# Substitutions in a minibinder against the enamine deaminase RidA

The target, bacterial RidA: MKEVIPEWMKPIYDAYHFAPAVIDGDYLRCSGMIGFRPDLSVPEEPTAQFTLAFENLRGLLQEAGLTFANVTEMTTYHVGLQAHLRAFAAVKDEFMPAPYAAWTAVGISELAAPGALVEIQVTARMA

The starting minibinder, 78 residues long: MLEFFKAFVRKARAKYGYGVNAVVDKGKPHVILRAENVISFVSSIEELEEVLKELAKKYPESEMVKALVEAFNEARSQ

Folding the sequences together gives this model.
Amino acid sequence: MKEVIPEWMKPIYDAYHFAPAVIDGDYLRCSGMIGFRPDLSVPEEPTAQFTLAFENLRGLLQEAGLTFANVTEMTTYHVGLQAHLRAFAAVKDEFMPAPYAAWTAVGISELAAPGALVEIQVTARMA
Amino acid sequence: MLEFFKAFVRKARAKYGYGVNAVVDKGKPHVILRAENVISFVSSIEELEEVLKELAKKYPESEMVKALVEAFNEARSQ
């Protein structure tokens, strides 16, 4: 099992002791990704935060040589799911066109990062 | 500023650039820029120019970075 650690996530890896992703045979198994800025803060506006979360996820996938087309399954964890799901889905469609990955969206009370509204966890097939 | 960022993003995406987004946060426009796996959350035209200059210096042969600089210059000339 091989850890995948983008340079820009090295401080998080060193501080919090989890791999951003691991290569497990034919699959990349990713930790949840949020919309953090380089200083680890998150934007307040939902659409800005969601867009940043997907760009961060793109960066993680690119570190493994993959794109969103390699994603086979996605679970999203939402603070305020009912209030934000339509906006989230609109952003998701900009990044993940057909054919679609399997997707589960669930509401939760809070995420680890202050102000985070979504955490996106994916599994991708290695190319 | 929002219209400039939208024009920049449109021009960048029409070339080789992806990973470029115009967003609004707290009523203010920003650009989310991912090039050469470097991410920036840009809050002004001046900051965008500085980020692009740094990327061009570090990655002079990057086709994506060349496209981003070209898009910026075109948007600024309009």

The site centres on a target helix running through A48, T51, L52, E55, N56, R58, G59, Q62 and E63. Beside it, target loops present R37, P38, P43, E44 and E45. The binder covers this surface with three strands and their adjoining loops, placing V23, I32 and F41 in the middle and polar residues around them.

All structures and outcomes here are computed rather than measured, with binding assessed from models of the complex. Each design is made from the best one so far, called the template, and compared with it.

## D25Y/K26R

With D25Y/K26R, predicted affinity decreases sharply. In the template, binder D25 on the first strand forms a salt bridge with target R37 and hydrogen-bonds to the backbone of E44 and E45, while binder K26 pairs with target E44. The variant cannot be placed reliably. Tyrosine probably cannot replace a compact carboxylate here, although this design does not separate the substitutions.

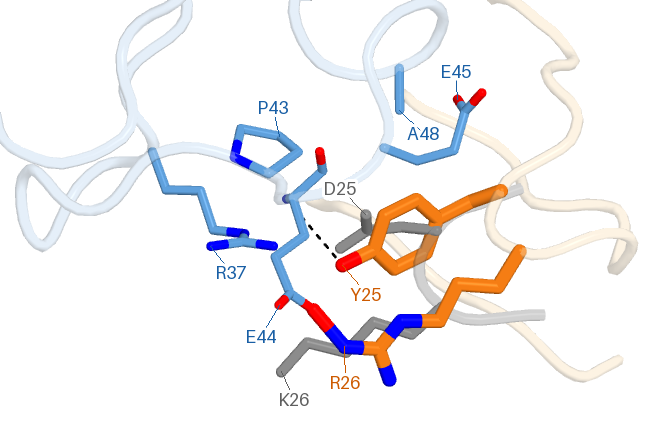
D25Y/K26R near target R37, P43, E44 and E45, with old side chains gray, new ones orange and target residues blue. The close-ups each come from a single predicted structure, whose polar contacts are dashed; only those that persist from model to model count as bonds in the text.

## G19E/I32L

The G19E/I32L design is predicted to bind far worse. Binder I32, on the second strand, rests against target T51, L52 and E55, and the binder's loop residue G19 grazes E55. No dependable complex emerges after the change. Glutamate may be repelled by E55, or leucine may fit the helix less well than β-branched isoleucine.

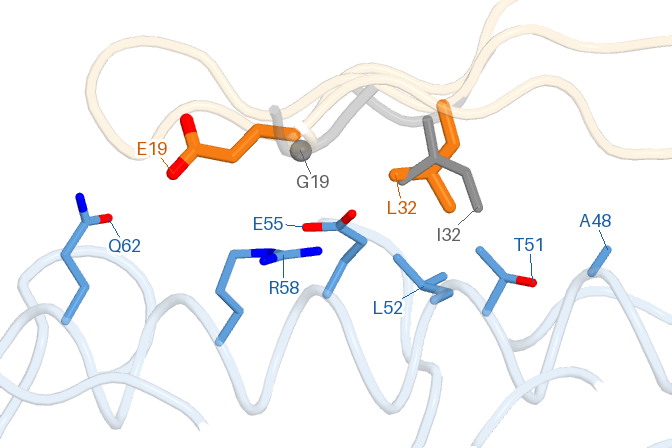
G19E/I32L with target T51, L52, E55 and R58.

## I39E

Predicted binding is much weaker with I39E. Binder I39, on the third strand, only brushes target P38, L52, E55 and N56, yet its replacement leaves the docking uncertain. A likely cause is the cost of putting a negative charge beside nonpolar side chains and the acidic E55.

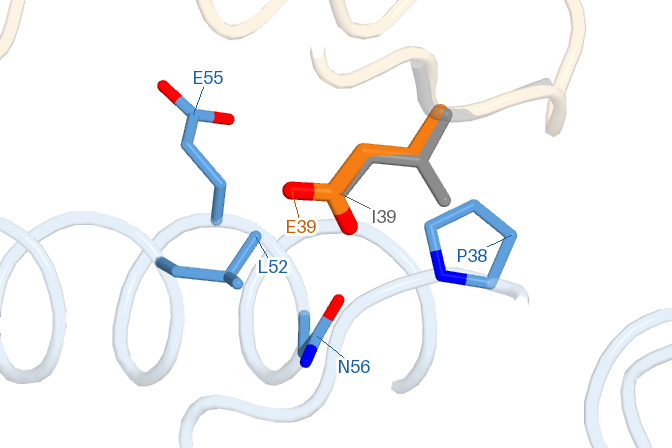
I39E laid onto the template's pose, beside target P38, L52, E55 and N56.

## M1S/N21H

With M1S/N21H, predicted affinity increases, and this design becomes the template. On the binder's first strand, H21 keeps asparagine's contact with target T51 and its hydrogen bond to E55, and adds packing against E55 and F95. A ring that can both pack and hydrogen-bond is a plausible explanation, since binder position 1 makes no lasting contact, but neither substitution is tested alone.

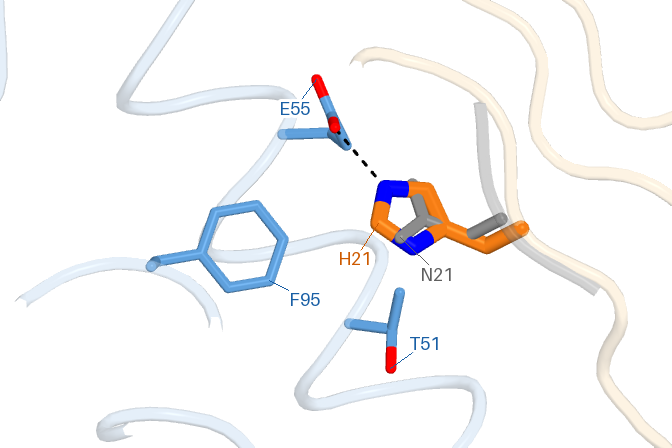
N21H with target T51, E55 and F95.

## K26G/F41V

The K26G/F41V design is predicted to bind worse. Binder F41, on the third strand, spans target R37, P43 and L52, whereas valine reaches only L52. Glycine at binder position 26 gives up the salt bridge with target E44 and merely grazes E45. Either loss could contribute.

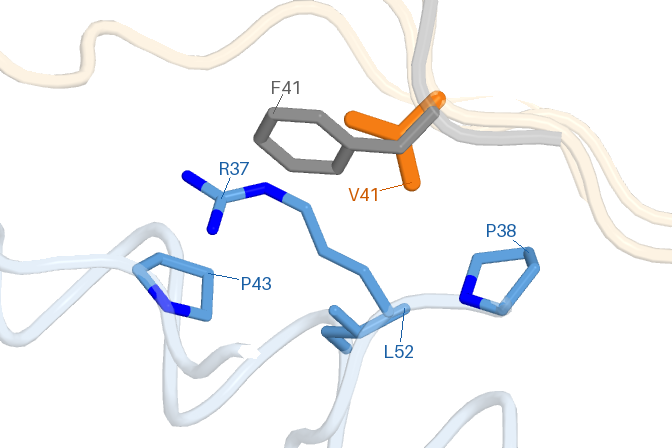
F41V with target R37, P38, P43 and L52.

## I39P/F41Y

Predicted binding is stronger with I39P/F41Y, and both substitutions are carried forward. Where binder I39 lay against target N56, proline meets W8 and P38. Binder Y41 retains the phenylalanine's partners and adds target P38.

Binder R34 also shifts, trading its salt bridge with target E55 and contacts with R58 and Q62 for packing against W8 and hydrogen bonds to N56 and the E55 backbone. The gain may reflect this rearrangement as well as the new packing between rings.

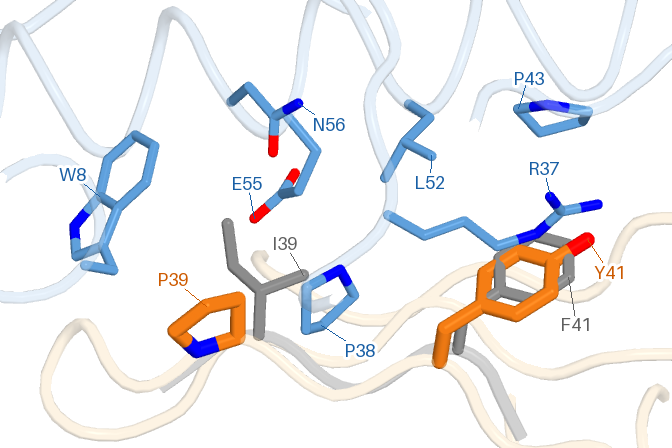
I39P/F41Y with target W8, R37, P38, P43, L52 and N56.

## I32V/Y41N

With I32V/Y41N, predicted affinity decreases greatly. In the template, binder I32 and Y41 both touch target L52, and the tyrosine also covers R37, P38 and P43. The variant has no trustworthy placement. Shrinking both side chains probably strips too much nonpolar surface from the centre of the interface.

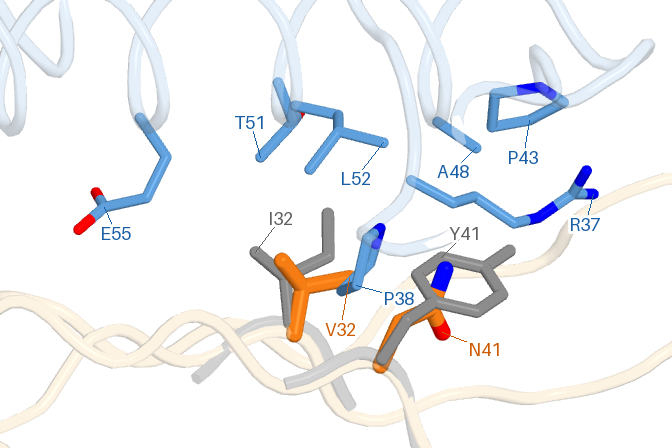
I32V/Y41N laid onto the template's pose, with target R37, P43, T51, L52 and E55.

## K26M/P39K

The K26M/P39K design is predicted to bind much worse. It removes the charge that pairs binder K26 with target E44, along with the proline ring that meets target W8 and P38, and the model settles on no reliable complex. Taken with I39E, this suggests that charge is unwelcome at binder position 39, though K26M may contribute.

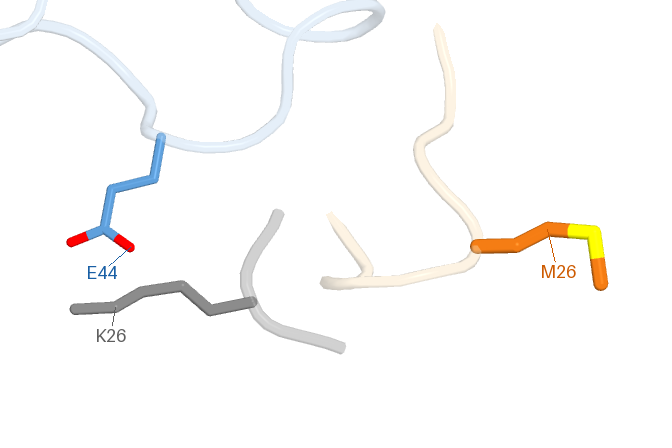
K26M laid onto the template's pose, beside target E44.

## G19R/S40Q

Predicted binding is weaker with G19R/S40Q. Binder G19 lightly touches target E55 and R58, and arginine brings a positive charge close to R58. Binder position 40 skims target P38 before and after. Repulsion may outweigh the contacts that binder Y18 gains with target R58, E94 and F95, even though binder R34 no longer sits near R58.

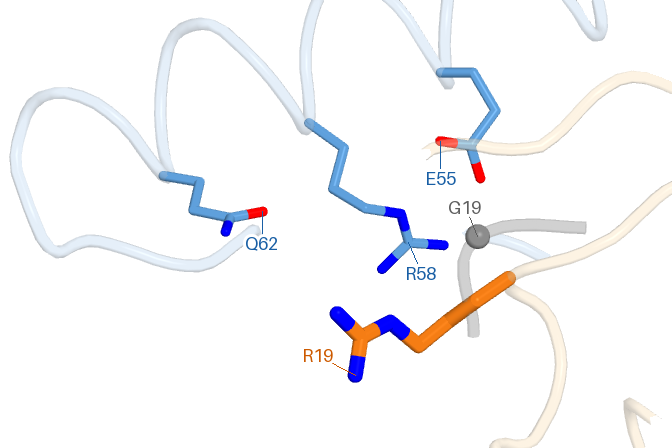
G19R with target E55, R58 and Q62.

## K26G/P29I

K26G/P29I leaves predicted affinity essentially unchanged, and the template stays. Binder position 26 again loses its salt bridge with target E44, position 29 has no persistent contact in either form, and binder R34 gains a salt bridge with target E55. The lysine thus appears dispensable, which points to F41V as the likelier cause of the K26G/F41V result.

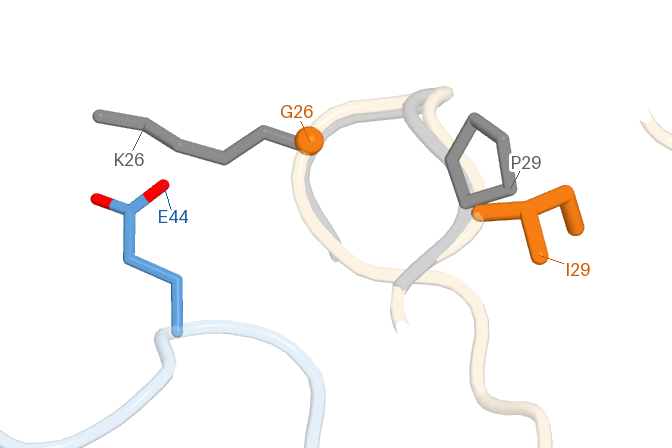
K26G/P29I with target E44.

## Y41W

With Y41W, predicted affinity increases, giving a new template. Binder W41 lies against target R37, P43 and L52, as tyrosine did, but gives up the packing with P38. The contacts alone do not explain the gain. The broader indole may cover the proline, the leucine and the arginine side chain more fully.

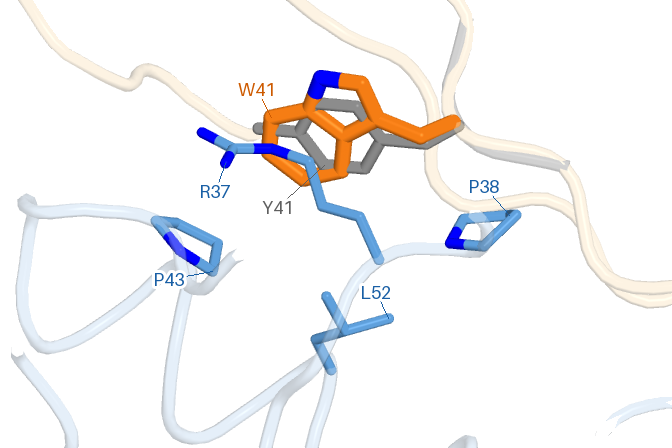
Y41W with target R37, P38, P43 and L52.

## Y18K

The Y18K design is predicted to bind about as well as the template and is not kept. At this binder loop position, both tyrosine and lysine lean against target R58. Lysine also brings a like charge close, but its flexible chain may let the amino group stay solvated at little cost.

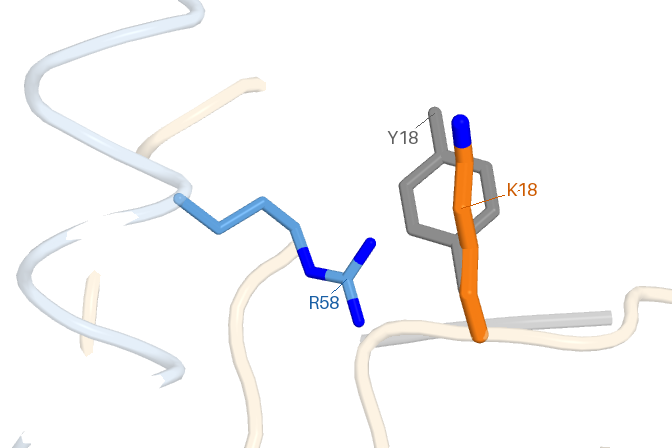
Y18K beside target R58.

## H21N/P39I

Predicted binding is weaker with H21N/P39I, which restores two starting residues. Binder N21 still hydrogen-bonds to target E55 but no longer reaches F95, and binder I39 makes only glancing contacts where proline packed against target W8 and P38. Binder R34 exchanges target W8 and N56 for a salt bridge with E55, while binder N37 loses target Q62. The result supports H21 and P39 as a pair without ranking them.

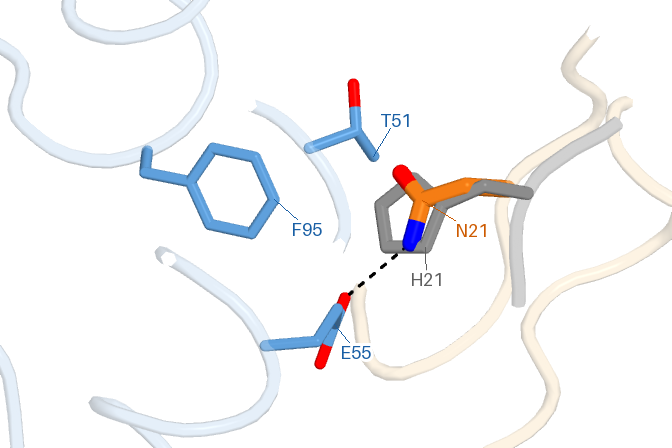
H21N with target T51, E55 and F95.

## D25N/W41Q

With D25N/W41Q, predicted affinity decreases steeply. Binder D25 and W41 both engage target R37 and P43 in the template, and the variant finds no credible binding arrangement. Asparagine keeps aspartate's shape without its charge, and glutamine lacks an aromatic face, so target R37 presumably loses its ionic and packing partners together.

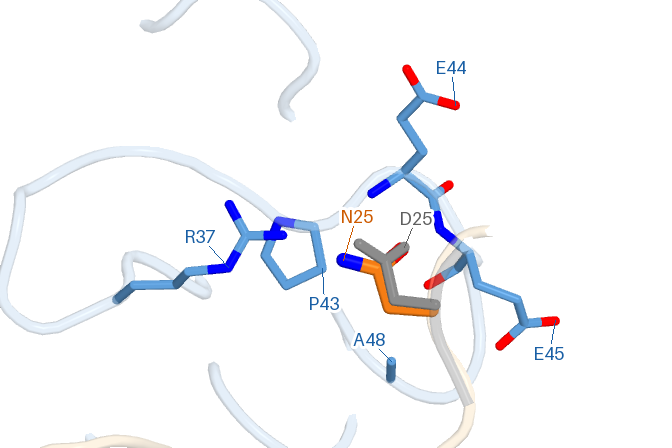
D25N laid onto the template's pose, with target R37, P43, E44 and E45.

## K26R

K26R makes little difference to predicted binding and is not carried forward. The binder's new arginine still touches target E44 but lacks the lysine's salt bridge, again suggesting that this ion pair adds little. By inference, D25Y is the damaging half of D25Y/K26R.

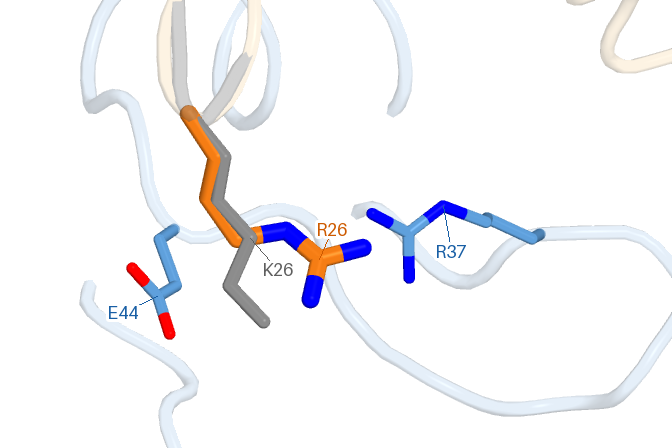
K26R with target R37 and E44.

## R34S

The R34S design is predicted to bind far worse. From the second strand, binder R34 reaches target W8 and G59 and hydrogen-bonds to N56 and the E55 backbone. Serine touches and hydrogen-bonds to E55 alone, and binder N37 loses its hold on target G59 and E63.

New contacts from binder N37 and V38 to target W8, and from binder P39 to target N56, do not compensate. Arginine's length seems to organize this end of the interface.

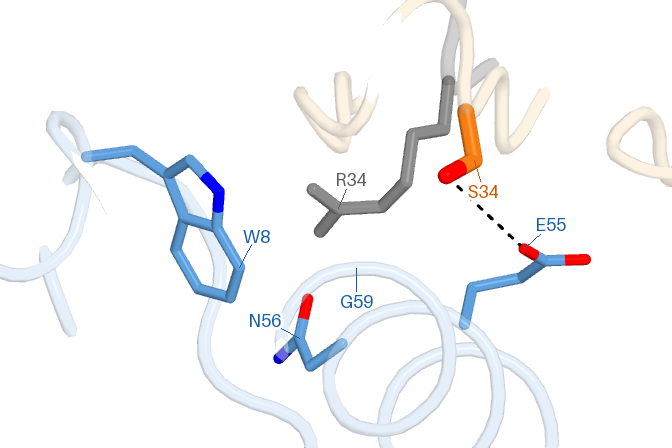
R34S with target W8, E55, N56 and G59.

## Y18W/P39H

Predicted binding is much weaker with Y18W/P39H. Binder W18 meets target R58 as tyrosine did, while binder H39 keeps target W8 but loses P38. Binder R34 abandons target W8, N56 and the E55 backbone for R58, Q62 and a salt bridge with E55. Since position 18 tolerates lysine, losing the proline is the likelier cause, though it is not isolated.

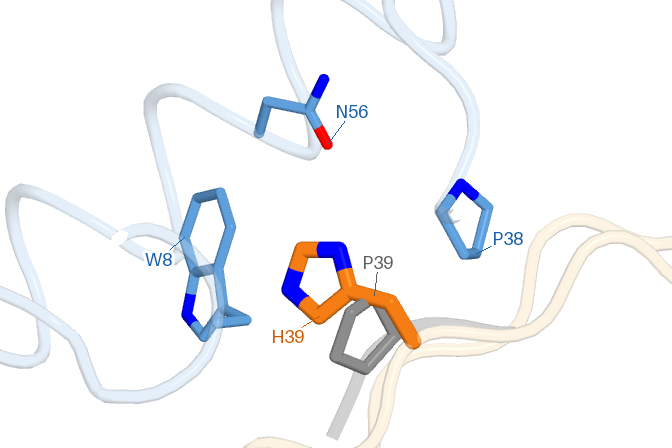
P39H with target W8, P38 and N56.

## I32V/S40N

With I32V/S40N, predicted affinity holds about level, and the template is retained. Binder V32 keeps target L52 and E55 but loses T51, and binder position 40 still skims target P38. Binder R34 gains a salt bridge with target E55, and binder N37 a backbone hydrogen bond with target W8. Valine seems acceptable here, implicating Y41N in the I32V/Y41N result.

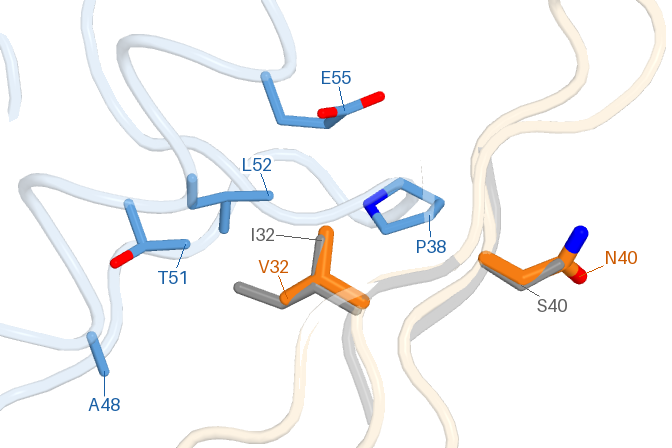
I32V/S40N with target P38, T51, L52 and E55.

## I32L/W41F

The I32L/W41F design is predicted to bind much worse. Binder L32 still meets target T51, L52 and E55, and binder F41 still meets target R37, P43 and L52, so the contacts do not account for the drop. The smaller ring may cover less surface, and leucine, also present in G19E/I32L, may suit the strand poorly.

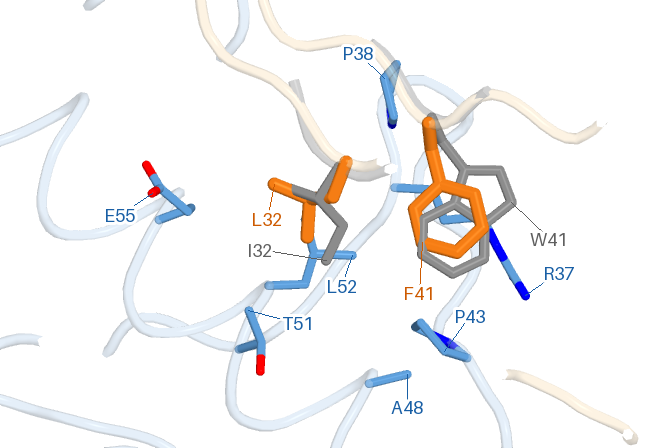
I32L/W41F with target R37, P43, T51, L52 and E55.

## The resulting binder: M1S/N21H/I39P/F41W

The best design overall is the template established by Y41W. It is predicted to bind far better than the starting minibinder, and its interface is modelled with confidence.

Its sequence: SLEFFKAFVRKARAKYGYGVHAVVDKGKPHVILRAENVPSWVSSIEELEEVLKELAKKYPESEMVKALVEAFNEARSQ

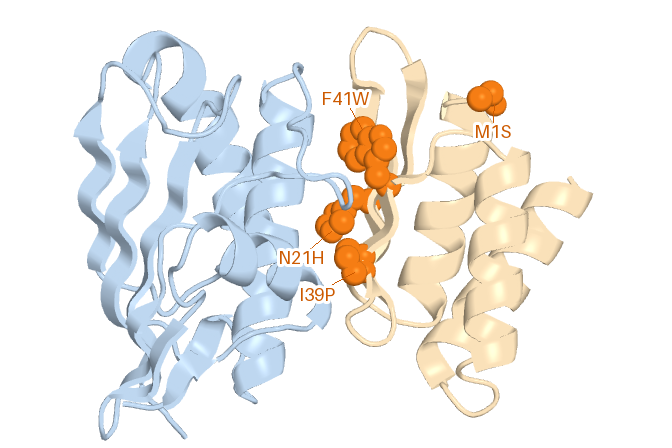
The whole final complex, with the target pale blue, the binder pale orange and the side chains changed by M1S/N21H/I39P/F41W as orange spheres.

## What RidA asks of a binder

The predictions favor a large aromatic residue at binder position 41, best of all tryptophan, over target R37, P43 and L52. Beside it, they favor β-branched isoleucine or valine at binder position 32 against the helix. Histidine at position 21 extends the packing to target F95, and proline at position 39 extends it to target W8 and P38, although the evidence for both comes from paired substitutions.

Among the binder's polar residues, the predictions favor a long arginine at position 34 and, less directly, aspartate at position 25. Both hydrogen-bond to the target's backbone as well as engaging its side chains. Binder positions 18, 26 and 40 appear more permissive, while V23 and N37 make contacts whose value is untested.

The choices to avoid in the binder are serine at 34 and glutamate at 39 and, judging from paired substitutions, lysine or histidine at 39, nonaromatic residues at 41, leucine at 32, charged residues at 19 and loss of the carboxylate at 25.